# Designing a helical minibinder against a Eubacterium Hpt domain

A phenylalanine flanked by arginine and lysine side chains sat in the middle of the binding site on this target, an Hpt domain-containing protein from Eubacterium. A 71-residue minibinder covered it with its second and third helices. Every structure and outcome here reflects a computational prediction of the interface, and nothing was measured at the bench.

Target sequence: MDILEGLGSIGIDLETVLQRFSNNAALLERFVLKFPKDETYDALKQAVADKDYERIEREAHTLKGTAANLGFDLLSERAAEMVEKVRRNDCADLEPVFEALSEEYGKIIAVIEGKG

Starting binder: SAAERESKRTQRRILRELRRLIRRLQRQGIPALEIQAHGLQLLAKNMEKLSPRVWFYAFGLIQAVVRAAEQ

Modelled complex:
Amino acid sequence: MDILEGLGSIGIDLETVLQRFSNNAALLERFVLKFPKDETYDALKQAVADKDYERIEREAHTLKGTAANLGFDLLSERAAEMVEKVRRNDCADLEPVFEALSEEYGKIIAVIEGKG
Amino acid sequence: SAAERESKRTQRRILRELRRLIRRLQRQGIPALEIQAHGLQLLAKNMEKLSPRVWFYAFGLIQAVVRAAEQ
Repeated sequence: MDILEGLGSIGIDLETVLQRFSNNAALLERFVLKFPKDETYDALKQAVADKDYERIEREAHTLKGTAANLGFDLLSERAAEMVEKVRRNDCADLEPVFEALSEEYGKIIAVIEGKG
Repeated sequence: SAAERESKRTQRRILRELRRLIRRLQRQGIPALEIQAHGLQLLAKNMEKLSPRVWFYAFGLIQAVVRAAEQ
């Protein structure tokens, strides 16, 4: 399956993200293939398990930026929600937001690694 | 480890090279989309030398050029 076609099927706006890559699909694919190797998600998951709110904020902020740059807008939105909740000291609702974030992350990884 | 420290030095050098490239092209009046193309080529050339975290950070630096020009 074409990785970029698979990303489009789960809602990623490929036309917009391709523009960032000078409409070079092969180049975009090379960048997308590195995404599962980014340790930020695993660090965020560990920080949530540890209830390390300062680390949650840092890792979520990093993930927000990375996801936005690749056009993973829903993932970026979920990460931004976590950052905002930590900054407001509204940490009781973090786990449901992280679960939604993890679901979107899993869909993206499944496409990139060939399950989709 | 020594290998890890050497890798970090290489990554910092690549980031400095990218920033200098962007700044030089901006001072020459090169359009943002063309600067983006040059930045992406430099980043792709160094793909194996950058950890994923550093690589996506560098990508963000390139995309910021285009966002700034659109304002």

That central residue, target Phe31, formed a hydrophobic patch with Phe21, Leu27, Phe35 and Leu70, bordered by Arg20, Arg30 and Lys34. Each variant was built on and compared with the incumbent, the best design up to that point.

## Contacts across helices 2 and 3

Gln63Ile left predicted affinity about where it was. At this helix 3 position, isoleucine rested against target Arg20 as glutamine had, and binder Phe59 picked up target Leu70. The starting design remained the incumbent.

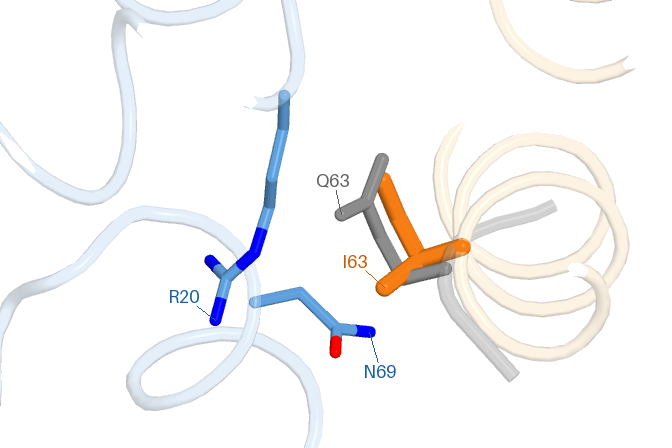
Gln63Ile, with the old side chain in gray, the new one in orange, and target Arg20 and Asn69 in blue. These views use one predicted model apiece and draw its polar contacts as dashes; the text follows the consensus of the predictions, so the two can differ.

Phe56Asp was predicted to weaken binding severely. The phenylalanine had reached from helix 3 to target Lys34, Phe35, Thr66 and Leu70, and the variant could not be placed reliably. A short, charged side chain was probably a poor replacement for a ring in such a nonpolar hollow.

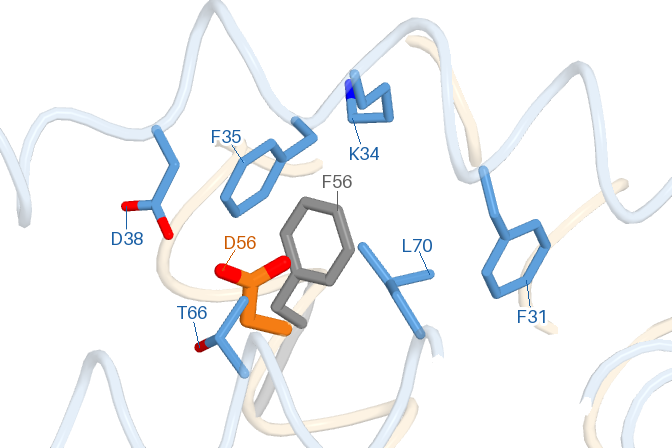
Phe56Asp superimposed on the earlier pose, among target Phe31, Lys34, Phe35, Thr66 and Leu70.

With Gln36His, the modelled interface held steady. The helix 2 glutamine had hydrogen-bonded to the backbone of target Gln19 and Arg20, whereas histidine only grazed Arg20, Phe21 and Ser22. The contacts did not explain why losing those bonds cost so little.

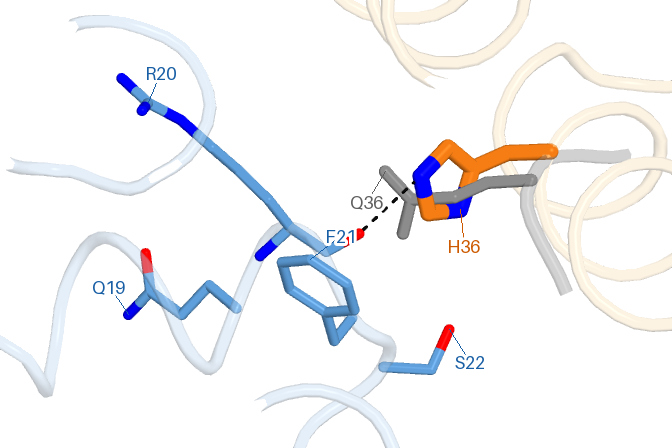
Gln36His beside target Gln19, Arg20, Phe21 and Ser22.

Met47Gln + Trp55Arg sharply decreased predicted affinity. Both original residues had lain against target Arg30 and Lys34, with the tryptophan also covering Phe31, and no dependable binding mode emerged for the variant. Lost hydrophobic surface or added positive charge near basic residues could have been responsible, but the substitutions were not tested separately.

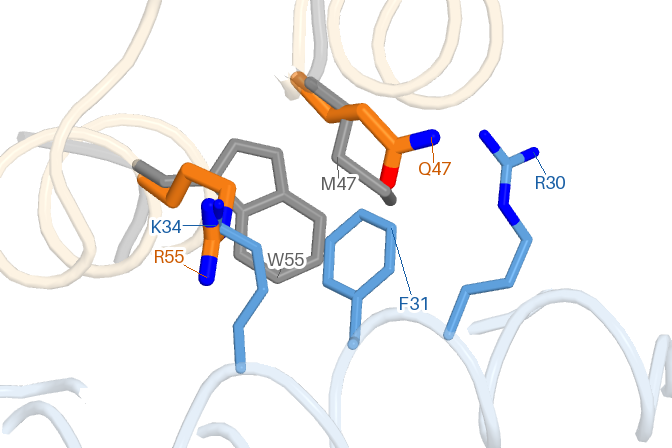
Met47Gln + Trp55Arg overlaid on the earlier pose, with target Arg30, Phe31 and Lys34.

Leu40Met made no appreciable difference to predicted binding. Methionine kept this helix 2 position in contact with target Phe21, Leu27 and Phe31, as suited a flexible hydrophobic residue of similar size.

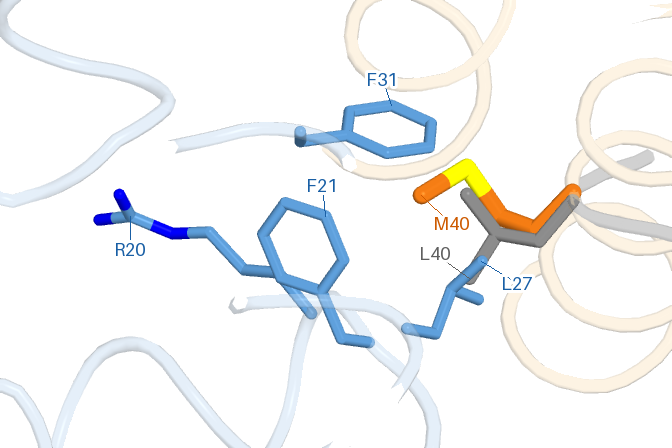
Leu40Met with target Phe21, Leu27 and Phe31.

Met47Lys + Gly60Thr was expected to reduce affinity. Binder Met47 had leaned on target Arg30 and Lys34, while Gly60 on helix 3 had just brushed target Asn69. The variant's placement was uncertain, so repulsion of the lysine and crowding by the threonine were only possibilities.

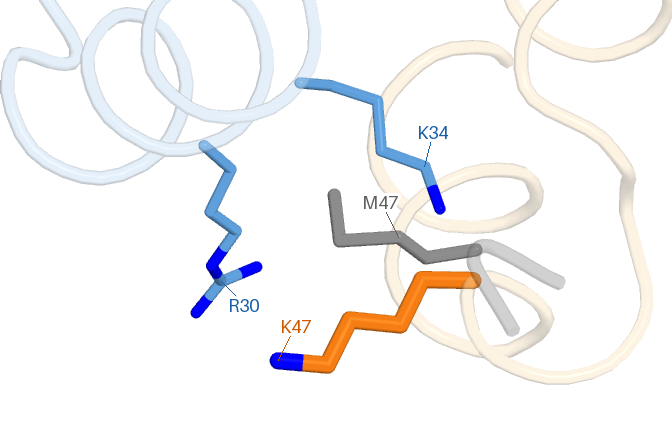
Met47Lys near target Arg30 and Lys34.

## The polar rim

Predicted affinity hardly moved with Arg53Gln. The helix 3 arginine had skimmed target Asp38, Glu59 and Thr62, and glutamine was similarly loose near Asp38, Glu39 and Thr40. A new hydrogen bond from binder Gln36 to target Ser22 brought no evident benefit.

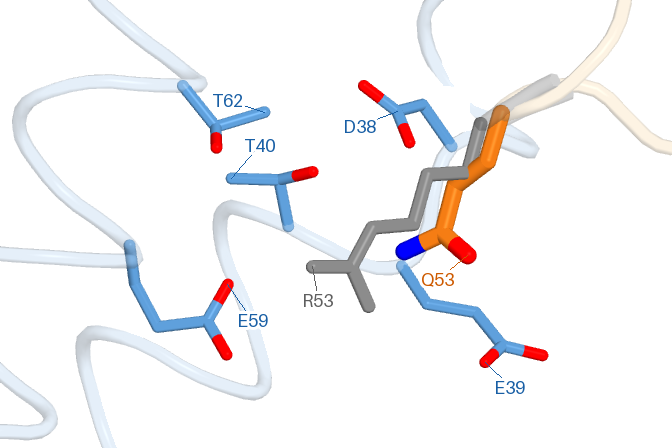
Arg53Gln with target Asp38, Glu39, Thr40, Glu59 and Thr62.

Gln36Glu + Ala44Glu also left the modelled interface about level with the incumbent. On helix 2, Glu44 formed a salt bridge with target Arg30 and touched Leu27. Binder Glu36, however, lost the hydrogen bonds to the target backbone at Gln19 and Arg20. The pair was not kept.

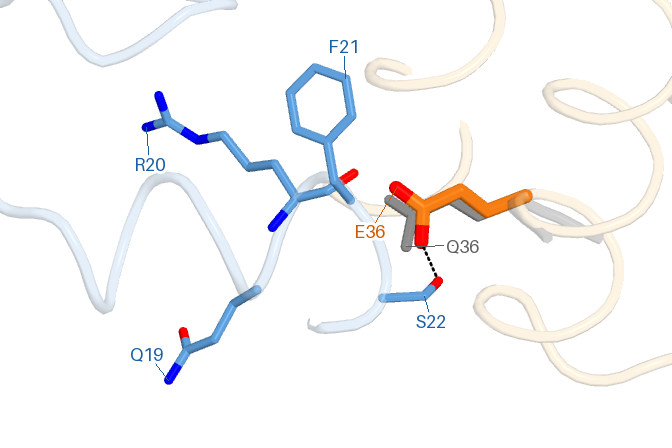
Gln36Glu next to target Gln19, Arg20, Phe21 and Ser22.

Ala44Glu alone greatly increased predicted affinity and became the incumbent. Alanine had offered target Arg30 only a backbone hydrogen bond, but glutamate paired with its charge and lay against Leu27. Elsewhere, binder Arg67 gained a hydrogen bond to target Asn69, and binder Leu43 lost contact with target Phe31.

The comparison suggested that Gln36Glu had cancelled this gain in the double variant, perhaps because a carboxylate cannot donate hydrogen bonds to backbone carbonyls. A neutral pair can conceal two opposing effects.

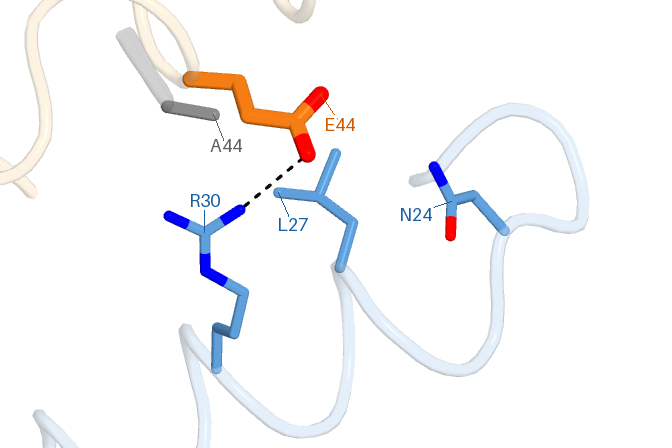
Ala44Glu with target Asn24, Leu27 and Arg30.

The modelled interface deteriorated badly with Leu50Gln + Gln63Tyr. Binder Gln63 had by now been hydrogen-bonded to the backbone of target Arg20, but tyrosine lay against Ala68 and Asn69 instead. Loop residue 50 lost its faint contact with target Lys34, and binder Gln36 and Arg67 each lost a hydrogen bond. The bulky ring may have shifted the binder, though the loop substitution could have contributed.

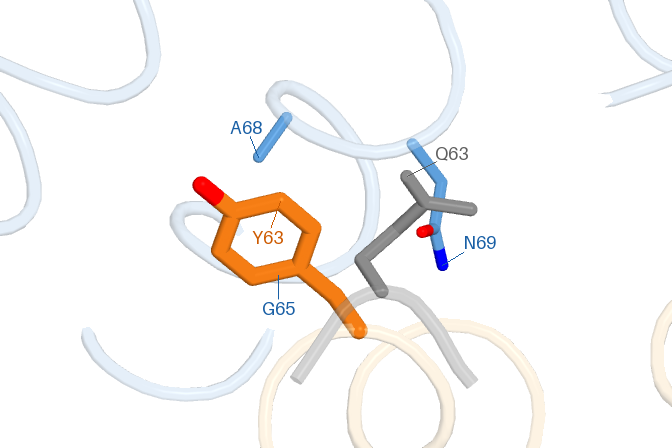
Gln63Tyr with target Gly65, Ala68 and Asn69, the old binder superimposed on the new pose.

Pro52Glu was predicted to weaken binding. Glutamate retained the contacts with target Lys37 and Asp38 and even added a salt bridge to Lys34, so the contacts did not account for the decline. Proline's rigidity may have helped set the start of helix 3.

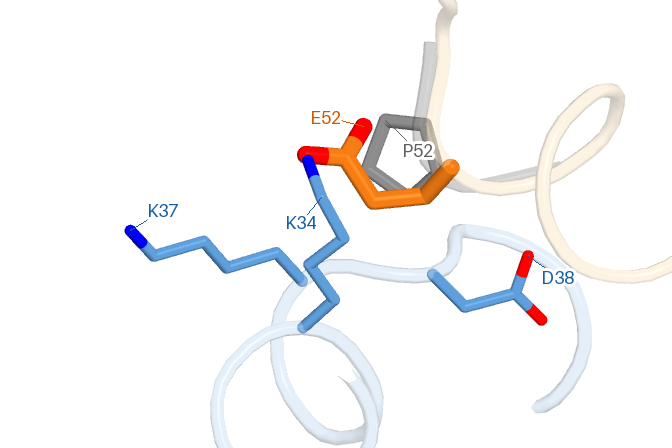
Pro52Glu alongside target Lys34, Lys37 and Asp38.

## Around target Arg20 and Phe21

Ala37His had little effect on predicted affinity. Both side chains at this helix 2 position made only glancing contact with target Ser22, consistent with a peripheral site.

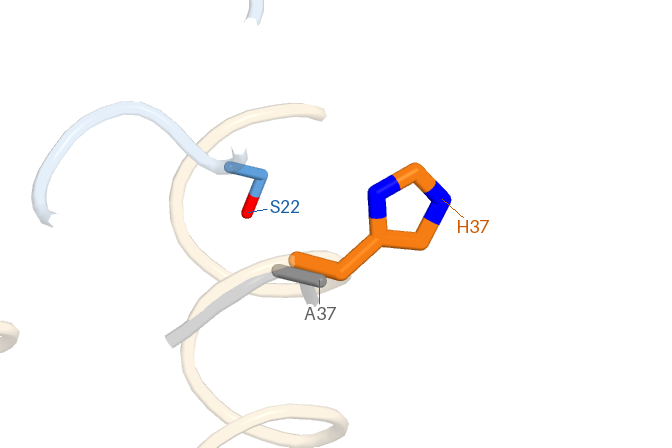
Ala37His near target Ser22.

Predicted affinity decreased with Leu40Trp. The indole reached target Arg20 and Phe31 as well as leucine's partners, Phe21 and Leu27. Meanwhile, binder Gln36 and Gln63 lost their hydrogen bonds to the backbone of target Gln19 and Arg20, respectively. The larger ring seemed to gain contact at its neighbours' expense.

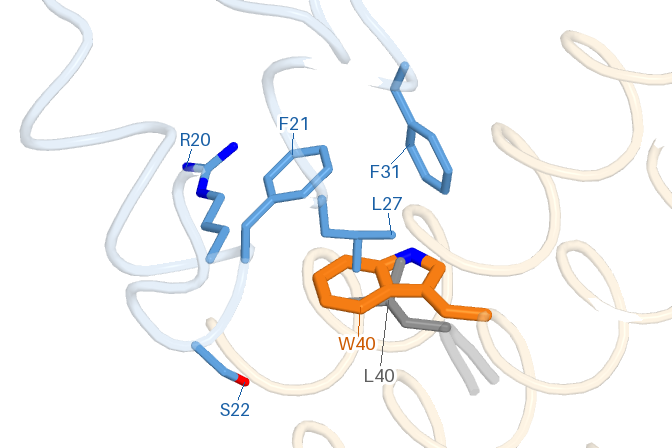
Leu40Trp among target Arg20, Phe21, Leu27 and Phe31.

Gln63Asp was likewise expected to reduce affinity. Aspartate made a salt bridge with target Arg20 but gave up glutamine's bond to that residue's backbone and its packing against Arg20 and Asn69. Binder Gln36 and Arg67 also lost hydrogen bonds, and Phe56 came away from target Lys34. Aspartate was probably too short to span this site, despite its complementary charge.

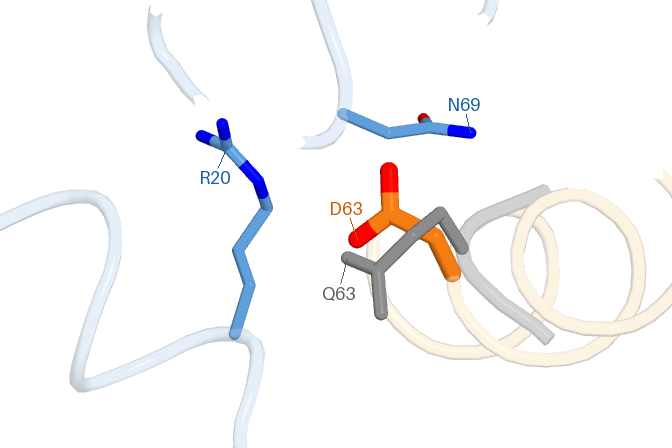
Gln63Asp with target Arg20 and Asn69.

Leu40Gln caused a steep fall in predicted affinity. Glutamine still touched target Leu27 and bonded to the Arg20 backbone, but it no longer covered Phe21, and binder Gln36 and Gln63 lost their bonds to the target backbone. Together with the methionine and tryptophan results, this pointed to a need for a medium-sized nonpolar residue.

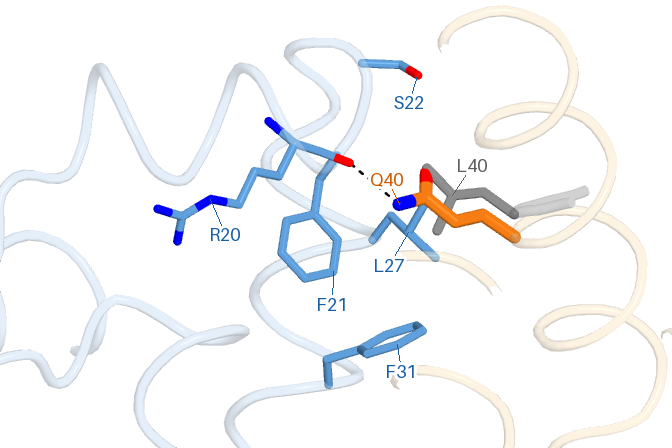
Leu40Gln beside target Arg20, Phe21, Leu27 and Phe31.

With Ala2Pro + Gln63Arg, the modelled interface improved, and both substitutions joined Glu44 in the incumbent. Arg63 lay along target Arg20 and Asn69, despite bringing two positive charges close together. Binder Leu40 and Leu43 regained target Phe31, and Gln36 switched its backbone partner from target Gln19 to Arg20. Position 2 on helix 1 had no consistent target contact before or after, so arginine's long reach was the likelier cause, although no variant isolated it.

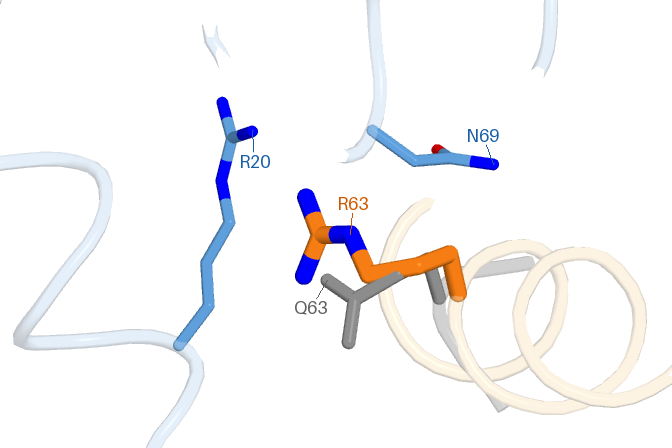
Gln63Arg next to target Arg20 and Asn69.

Gln36Leu was predicted to weaken binding substantially. Leucine still touched target Arg20 but could not hydrogen-bond to its backbone. Binder Leu43 and Phe59 lost target Phe31 and Leu70, respectively, while binder Arg63 gained a hydrogen bond to target Asn69. Since histidine had been tolerated in the starting design, this position appeared to prefer a neutral polar side chain.

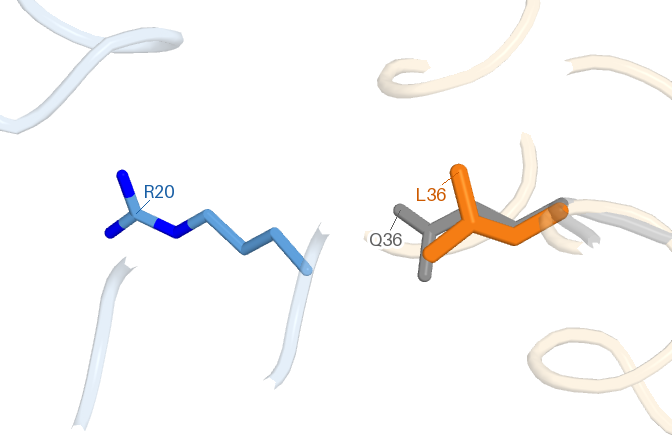
Gln36Leu beside target Arg20.

## Over target Phe31 and Lys34

Trp55Leu was expected to enhance affinity greatly, and it was carried forward. From helix 3, leucine contacted target Phe31 and Lys34 just as tryptophan had. Binder Met47 now reached Phe31, and binder Gln36 added hydrogen bonds to target Ser22 and the Gln19 backbone. Binder Leu40, Glu44 and Phe59 lost packing against target Phe31, Arg30 and Leu70, respectively. The smaller side chain may have let the helices settle better, though these mixed changes did not fully explain the size of the gain.

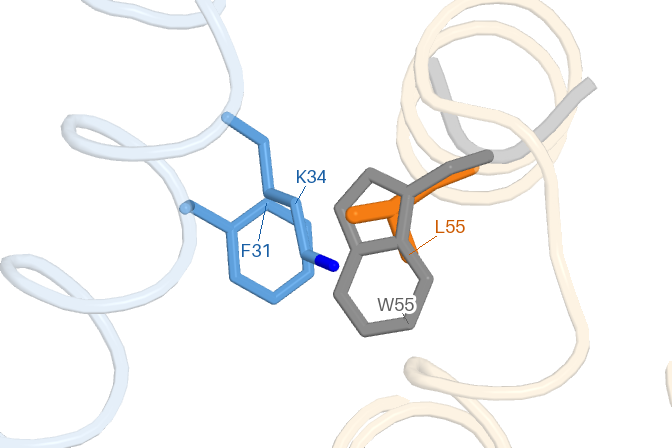
Trp55Leu with target Phe31 and Lys34.

## The whole interface

The best design combined Ala2Pro + Ala44Glu + Trp55Leu + Gln63Arg. Its interface was modelled with confidence, and its predicted affinity was far above that of the starting binder.

Final binder: SPAERESKRTQRRILRELRRLIRRLQRQGIPALEIQAHGLQLLEKNMEKLSPRVLFYAFGLIRAVVRAAEQ

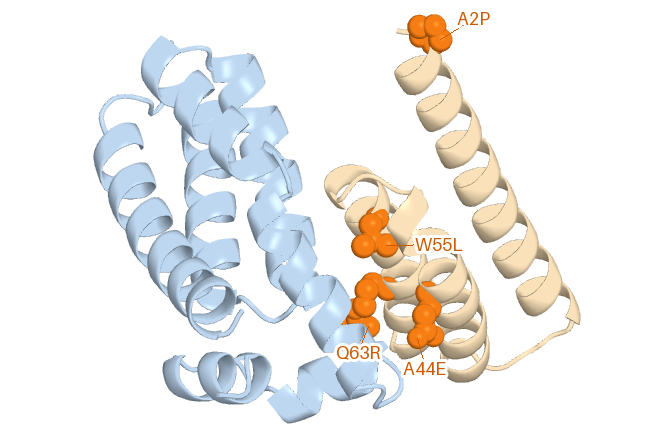
The final complex, with the target in pale blue, the binder in pale orange and the substituted side chains as orange spheres.

The predictions favored a hydrophobic centre, with binder Leu40, Leu43, Met47, Leu55, Phe56 and Phe59 covering the patch around target Phe21, Phe31 and Phe35. Leucine or methionine suited position 40, leucine beat tryptophan at 55, and phenylalanine was worth keeping at 56.

Around that centre, they favored glutamate at binder position 44 facing target Arg30, and a neutral polar residue such as glutamine at 36 beside the target backbone. Proline suited position 52, and a long side chain, apparently arginine, suited 63. The final model also paired binder Glu48 with target Arg30 and Lys34, and binder Arg53 with target Glu59.

They disfavored polar or charged residues in the centre, tryptophan where leucine fitted, and leucine or probably glutamate at 36. Acidic residues at 52 and 63 were also best avoided, since each gained a salt bridge yet lowered predicted affinity.